Client: How does a nanobody grip a patch of small alanine side chains surrounded by negatively charged glutamates? The target is the bacterial molybdopterin synthase sulfur carrier subunit.

Target sequence: MKVQLRYFASIREALGTGSEALDTQARTLAELRAELVARGGAYAEALAPGNSVRVALNQTMSDETAVLSEGAEVGFFPPVTGG

Starting nanobody: QVQLQESGGGLVQPGGSLRLSCAASGFTGYDLSDSWVRQAPGEGREWVSSIVVYTGTTYYADSVKGRFTIARDNVKNTLYLLMDSLKSDDTAVYYCAKIDLDPDEGESTMYWGQGTQVTVSS

In silico complex, binder last:
């Protein structure tokens, strides 16, 4: 399954890139995020669950149980501040 | 109650080998990825190795690549780190970490063990 990853704001800065195309066997957002964290380094630091990262599937904010489809766009955002 | 317990650390000579274990219990969701992270005295945490549970894909930090092997026993839910060709720079407390998804919560959680000391000295 091929997906398009987008990284925003402080996550983009930490990773040094704003996008990535990925061929993955992940079926859910949770599996995909964990796969990226498994890369270690900046990915682990930026995307680990303890960082309150928000995830969007096809431009809609989603919980991590959401199912991926071929060609899905997945965005990773830092937590919304304004509180 | 989720619990992670590392073992297998100790004192070893340069060039020696150790196998670390991380026993996990109390997980009610499903395990997504597992990692080893180390911290030397006075240093920050350094990511060492990870495994993606559902694919078996492994990753290694450049500093350990070719010397360390991560493995997982899915039946026992036990994570291993086989360390060969140990160097003094490998001296650290080694932690295991697990990312688990509770499907009822809709978000993943990262759990950490208490660590096991590895000391490499000549």
């Amino acid at each position: 399954m091929k997906v398009q990853l987008r990284y925003f704001a402080s996550i983009r800065e930490a990773l040094g890139t704003g996008s990535e195309a990925l061929d993955t066997q992940a079926r859910t957002l949770a599996e995909l995020r964990a796969e990226l964290v498994a890369r270690g380094g900046a990915y682990a630091e930026a995307l680990a669950p303890g960082n309150s990262v928000r995830v969007a599937l096809n431009q809609t904010m989603s919980d991590e149980t959401a199912v991926l489809s071929e060609g899905a766009e997945v965005g990773f955002f830092p937590p919304v501040t304004g509180g | 109650q989720v619990q992670l317990q590392e073992s297998g650390g100790g004192l070893v000579q340069p060039g020696g080998s150790l196998r670390l274990s991380c026993a996990a219990s109390g997980f009610t969701g499903y395990d997504l990825s597992d990692s080893w992270v180390r911290q030397a005295p006075g240093e920050g945490r350094e990511w060492v190795s990870s495994i993606v549970v559902y694919t078996g894909t492994t990753y290694y930090a450049d500093s350990v690549k070719g010397r360390f092997t991560i493995a997982r026993d899915n039946v026992k839910n036990t994570l291993y780190l086989l360390m060969d060709s140990l160097k003094s720079d490998d001296t650290a407390v080694y932690y295991c970490a697990k990312i688990d998804l509770d499907p009822d919560e809709g978000e993943s959680t990262m759990y950490w063990g208490q660590g096991t000391q590895v000391t490499v000295s000549s």

Consultant: It has to combine close nonpolar packing with suitable polar partners. All structures and outcomes here are computed predictions, not measurements. Numbering runs sequentially along each chain rather than following an antibody scheme.

Client: Each trial modifies the current lead, initially the starting nanobody. Take P to Y at position 103, where the CDR3 proline grazes target T65. It would impair recognition. True?

Consultant: Not true; predicted recognition stays steady, and the lead stands. Tyrosine rests against T65, while binder S33 loses contact with target A34, perhaps an even trade.

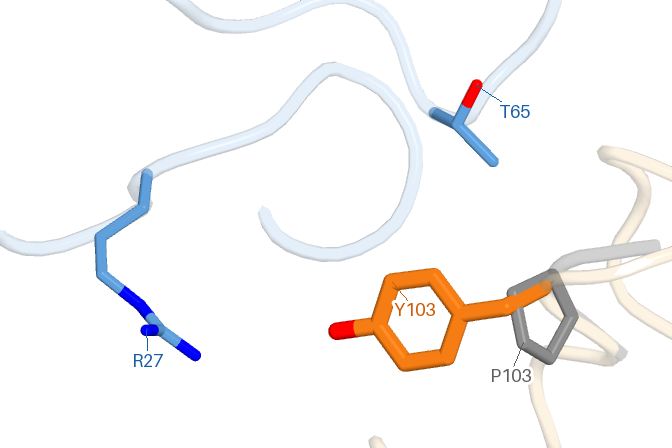
P to Y at position 103, with the old side chain gray, the new one orange, and target R27 and T65 blue. The close-ups each come from a single predicted structure, whose polar contacts are dashed; a bond that most other predictions lack is treated as absent in the text.

Client: In CDR2, Y54 touches target A26 and E31, hydrogen-bonding to E35 and the E31 backbone. How would Y to I at position 54 change the interaction?

Consultant: It likely wouldn't, so the lead stays. Isoleucine keeps only the E31 packing, suggesting those hydrogen bonds contribute little overall.

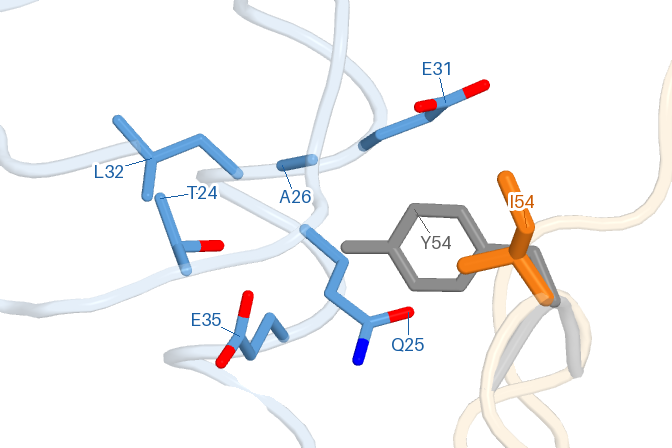
Y to I at position 54, beside target A26, E31 and E35.

Client: CDR3's E107 only brushes target E64. Would E to R at position 107 make the binder better?

Consultant: Probably, yes; this becomes the current lead. Arginine also hardly touches E64, so the predicted gain may come from replacing charge repulsion with attraction.

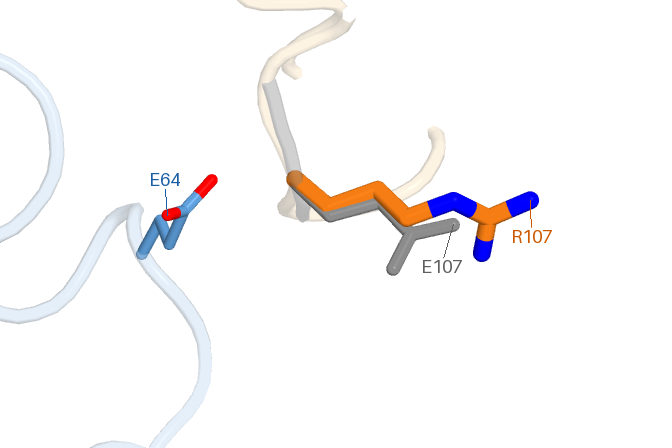
E to R at position 107, near target E64.

Client: In CDR2, V52 meets target E35, while V53 has no consistent contact. V to I at position 52 with V to T at position 53 would impair recognition. True?

Consultant: Not true; predicted recognition improves, and both carry forward. I52 meets target A38. Framework W47 trades target R39 for V37 and A44, though binder S50 loses its hydrogen bond to A38 and binder Y54 leaves target Q25. Better nonpolar packing may explain it, but neither mutation is isolated.

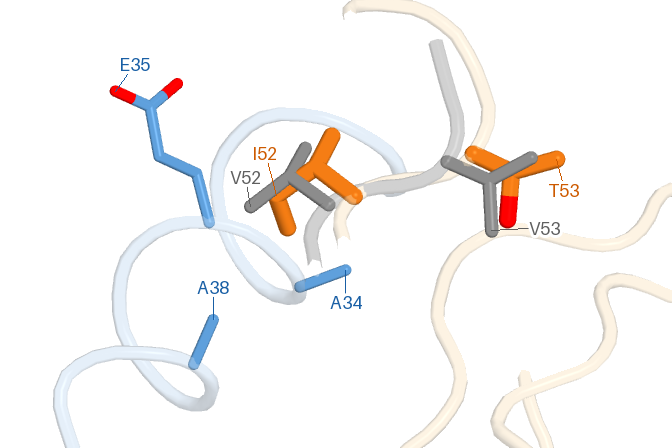
V to I at position 52 and V to T at position 53, with target A34, E35 and A38.

Client: CDR3's S108 touches target P49 and hydrogen-bonds to E64 through both backbone and side chain. How would S to G at position 108 change the interaction?

Consultant: It is predicted to weaken it, so serine stays. Glycine keeps only the backbone bond. Contacts gained in CDR2 apparently cannot replace serine's hydroxyl and packing.

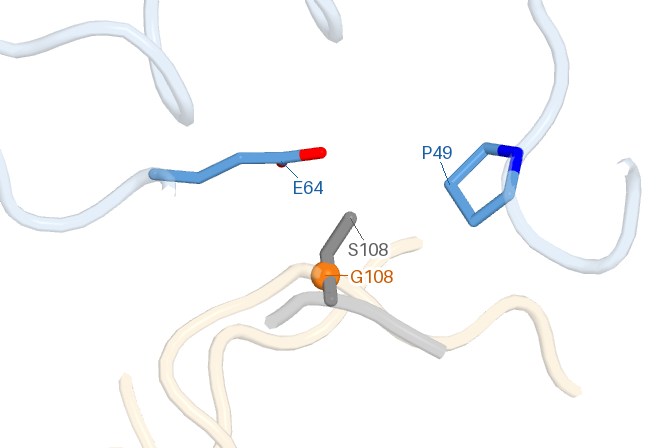
S to G at position 108, with target P49 and E64.

Client: CDR1's Y30 hydrogen-bonds to target E31, CDR2's S50 touches A38, and CDR3's T109 skims P49. Would Y to L at position 30, S to Y at position 50 and T to R at position 109 make the binder better?

Consultant: Probably not; the set looks far worse and is dropped. L30 loses E31, Y50 still meets A38, and R109 skims P49. Binder I52 and Y59 both lose A38, suggesting crowding by the new tyrosine, though this trial cannot apportion blame.

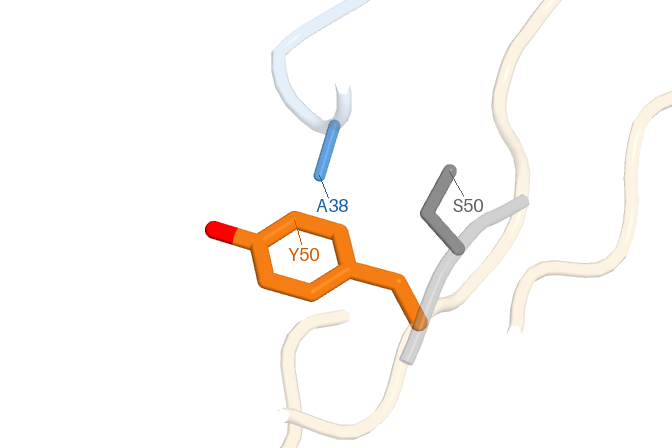
S to Y at position 50, beside target A38.

Client: T to R at position 109 alone, at that marginal contact with target P49, would impair recognition. True?

Consultant: Not true; predicted recognition improves, giving a new lead. Contacts hardly change, but positive charge plausibly suits this acidic site. The previous loss therefore points to position 30, 50 or both.

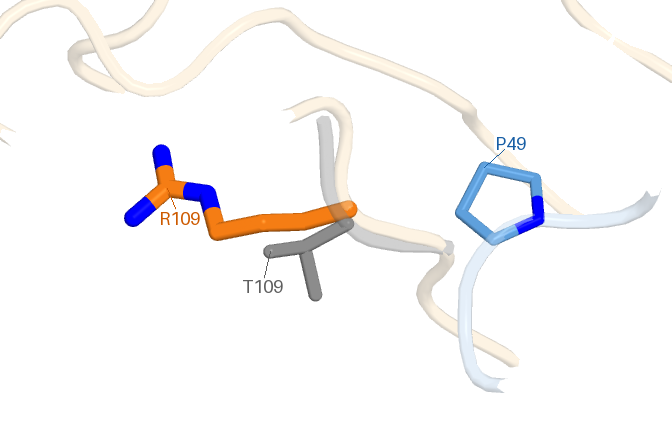
T to R at position 109, near target P49.

Client: Binder Y54 now touches target A26 and E31, while CDR3's P103 and D104 lack stable contacts. How would Y to S at position 54, P to Y at position 103 and D to S at position 104 change the interaction?

Consultant: They are predicted to strengthen it, and all three join the lead. S54 scarcely reaches E31, Y103 lies against target T65, and binder Y30 and I52 lose some packing. Removing a negative charge may help, but no single mutation can take credit.

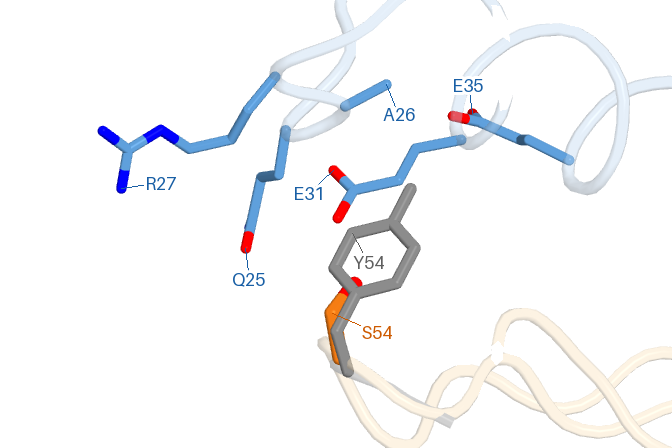
Y to S at position 54, with target A26, E31 and E35.

Client: CDR1's L32 contacts target A30 and E31, and CDR2's Y59 covers A38 and R39. Would L to V at position 32 with Y to L at position 59 make the binder better?

Consultant: Probably not; it looks far worse, and the lead holds. V32 keeps both partners, but L59 shifts to target E35, and binder S50 loses A38. Losing the aromatic ring is a plausible cause, though not isolated.

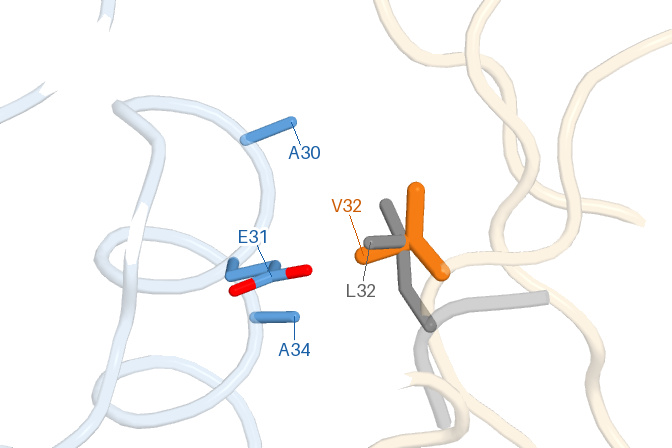
L to V at position 32, with target A30, E31 and A34.

Client: CDR3's G106 shares a backbone hydrogen bond with target E64, S108 engages E64 and P49, and R109 brushes P49. G to A at position 106, S to L at position 108 and R to T at position 109 would impair recognition. True?

Consultant: True, predicted recognition falls sharply, so none is kept. A106 touches target D63, and L108 spreads across A30, R33, P49 and E64. Both lose their hydrogen bonds to E64, and a favorable charge goes too; extra packing apparently cannot compensate.

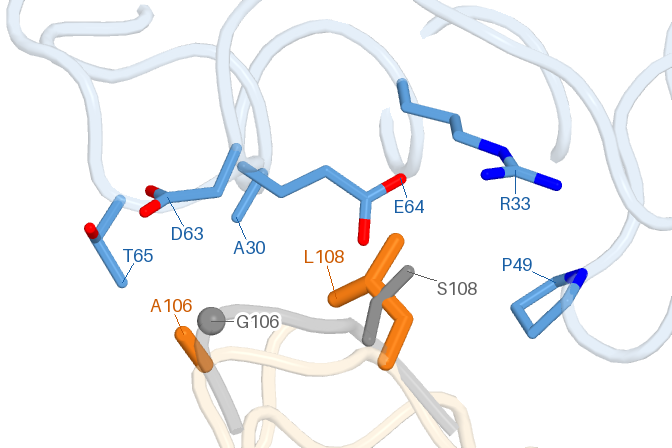
S to L at position 108 and G to A at position 106, with target R33, P49, D63 and E64.

Client: Binder Y59 covers target A38 and R39, and G106 bonds to E64. How would Y to L at position 59 with G to E at position 106 change the interaction?

Consultant: They are predicted to weaken it greatly, and the lead stays. No reliable binding arrangement emerges, so contacts cannot explain it. Repulsion from target D63 and E64 is one possibility.

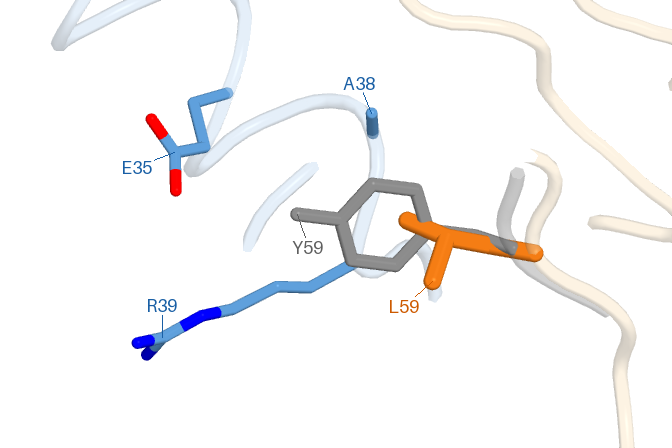
Y to L at position 59, with target E35, A38 and R39.

Client: Binder I52 now just grazes target A34, E35 and A38, while S108 holds E64 and P49. Would I to V at position 52 with S to I at position 108 make the binder better?

Consultant: Probably not; it looks worse and is set aside. V52 remains peripheral. I108 adds target A30 and R33 and keeps the backbone bond, but lacks the hydroxyl that E64 seems to favor. Either mutation could contribute.

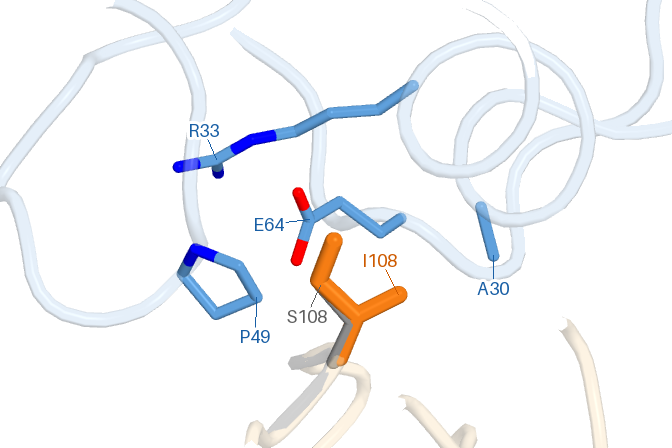
S to I at position 108, with target A30, R33, P49 and E64.

Client: In CDR3, G106 bonds to target E64 and M110 leans on P49. G to L at position 106 with M to P at position 110 would impair recognition. True?

Consultant: True, the predicted loss is large, and neither stays. The binder cannot be placed with confidence. Replacing flexible glycine or introducing rigid proline might distort the loop.

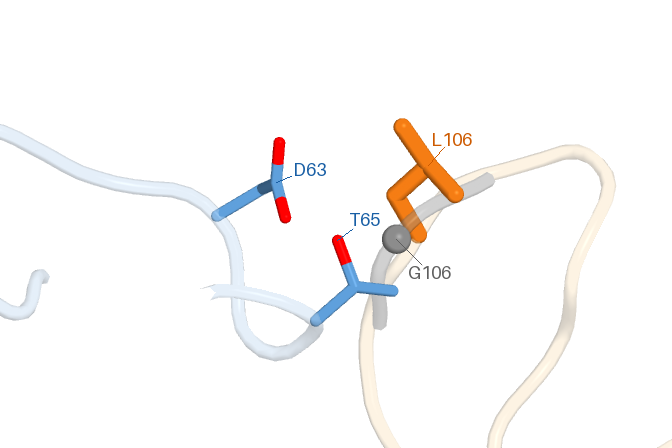
G to L at position 106, near target D63 and T65.

Client: Binder S50 sits against target A38. How would S to W at position 50 change the interaction?

Consultant: It is expected to weaken it severely, so serine remains. Tryptophan touches target V37 and A38 and hydrogen-bonds to the A38 backbone, but binder Y59 loses R39. As with tyrosine here, bulk may disturb the neighbors.

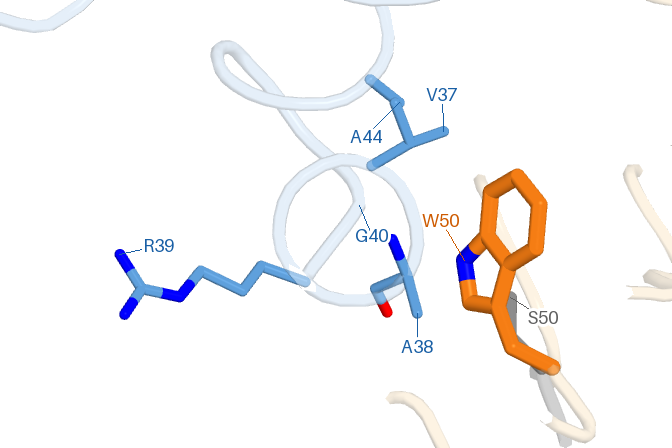
S to W at position 50, with target V37, A38 and R39.

Client: Binder T55 touches target Q25, Y59 covers A38 and R39, and R107 brushes E64. Would T to I at position 55, Y to F at position 59 and R to E at position 107 make the binder better?

Consultant: Probably not; it looks worse, and the lead stands. All three keep their partners. Restored negative charge is the likeliest cause, given the earlier trial at 107, though the other mutations may contribute.

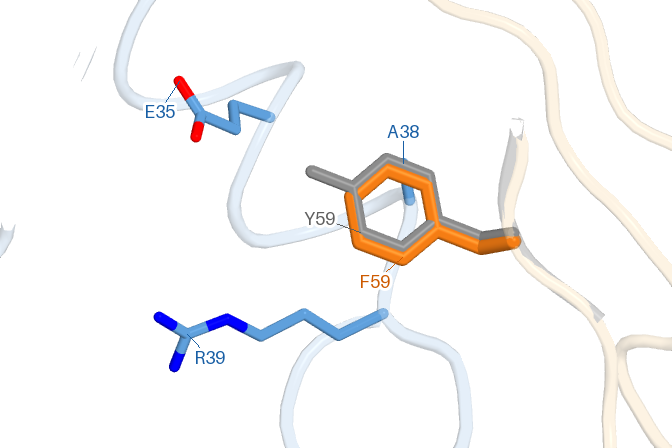
Y to F at position 59, with target E35, A38 and R39.

Client: Binder S54 skims target E31, CDR3's I99 touches V37 and P49, and S108 holds E64 and P49. S to L at position 54, I to G at position 99 and S to L at position 108 would impair recognition. True?

Consultant: True, predicted recognition is far worse, and the set is dropped. There is no trustworthy modelled complex, but losing both isoleucine's packing and serine's hydroxyl could be costly.

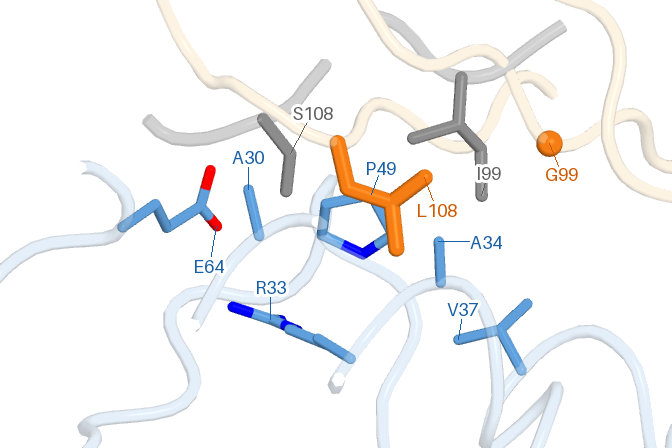
S to L at position 108 and I to G at position 99, with target V37, P49 and E64.

Client: Binder Y103 rests on target T65. How would Y to Q at position 103 change the interaction?

Consultant: It likely wouldn't, so tyrosine stays. Glutamine hardly reaches T65. Since proline and tyrosine also fare alike, that contact seems dispensable.

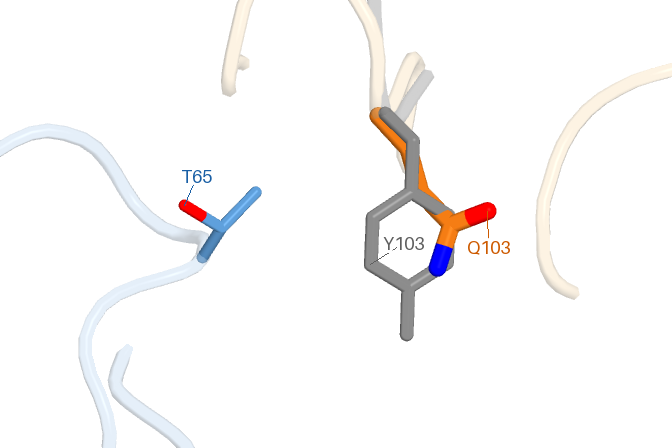
Y to Q at position 103, beside target T65.

Client: Which design comes out best?

Consultant: The lead from the eighth trial, predicted to be far better than the start. It carries I52, T53, S54, Y103, S104, R107 and R109.

Its sequence: QVQLQESGGGLVQPGGSLRLSCAASGFTGYDLSDSWVRQAPGEGREWVSSIITSTGTTYYADSVKGRFTIARDNVKNTLYLLMDSLKSDDTAVYYCAKIDLDYSEGRSRMYWGQGTQVTVSS

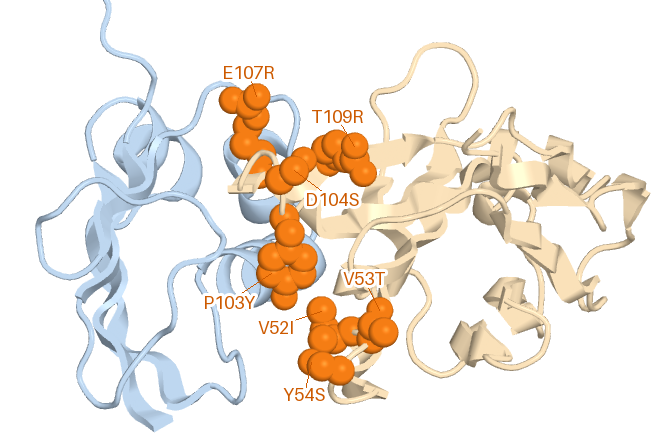
The whole final complex, with the target pale blue, the binder pale orange, and side chains that differ from the start as orange spheres.

Client: What does this target want from a binder?

Consultant: The predictions favor nonpolar cover for target A30, V37, A38, A44 and P49, supplied by binder L32, W47, Y59, I99, L101 and M110. The glutamates take polar partners: binder Y30 hydrogen-bonds to target E31, framework R45 forms a salt bridge with target E45, and binder G106 and S108 hydrogen-bond to target E64.

Single mutations support a small residue at 50, serine at 108, and arginine at 107 and 109, while 54 and 103 tolerate change. Keeping glycine at 106 and an aromatic ring at 59 also looks prudent, though that evidence comes from combined mutations. The predictions disfavor bulk at 50, negative charge near target E64, and trading CDR3's hydrogen bonds for more nonpolar contact.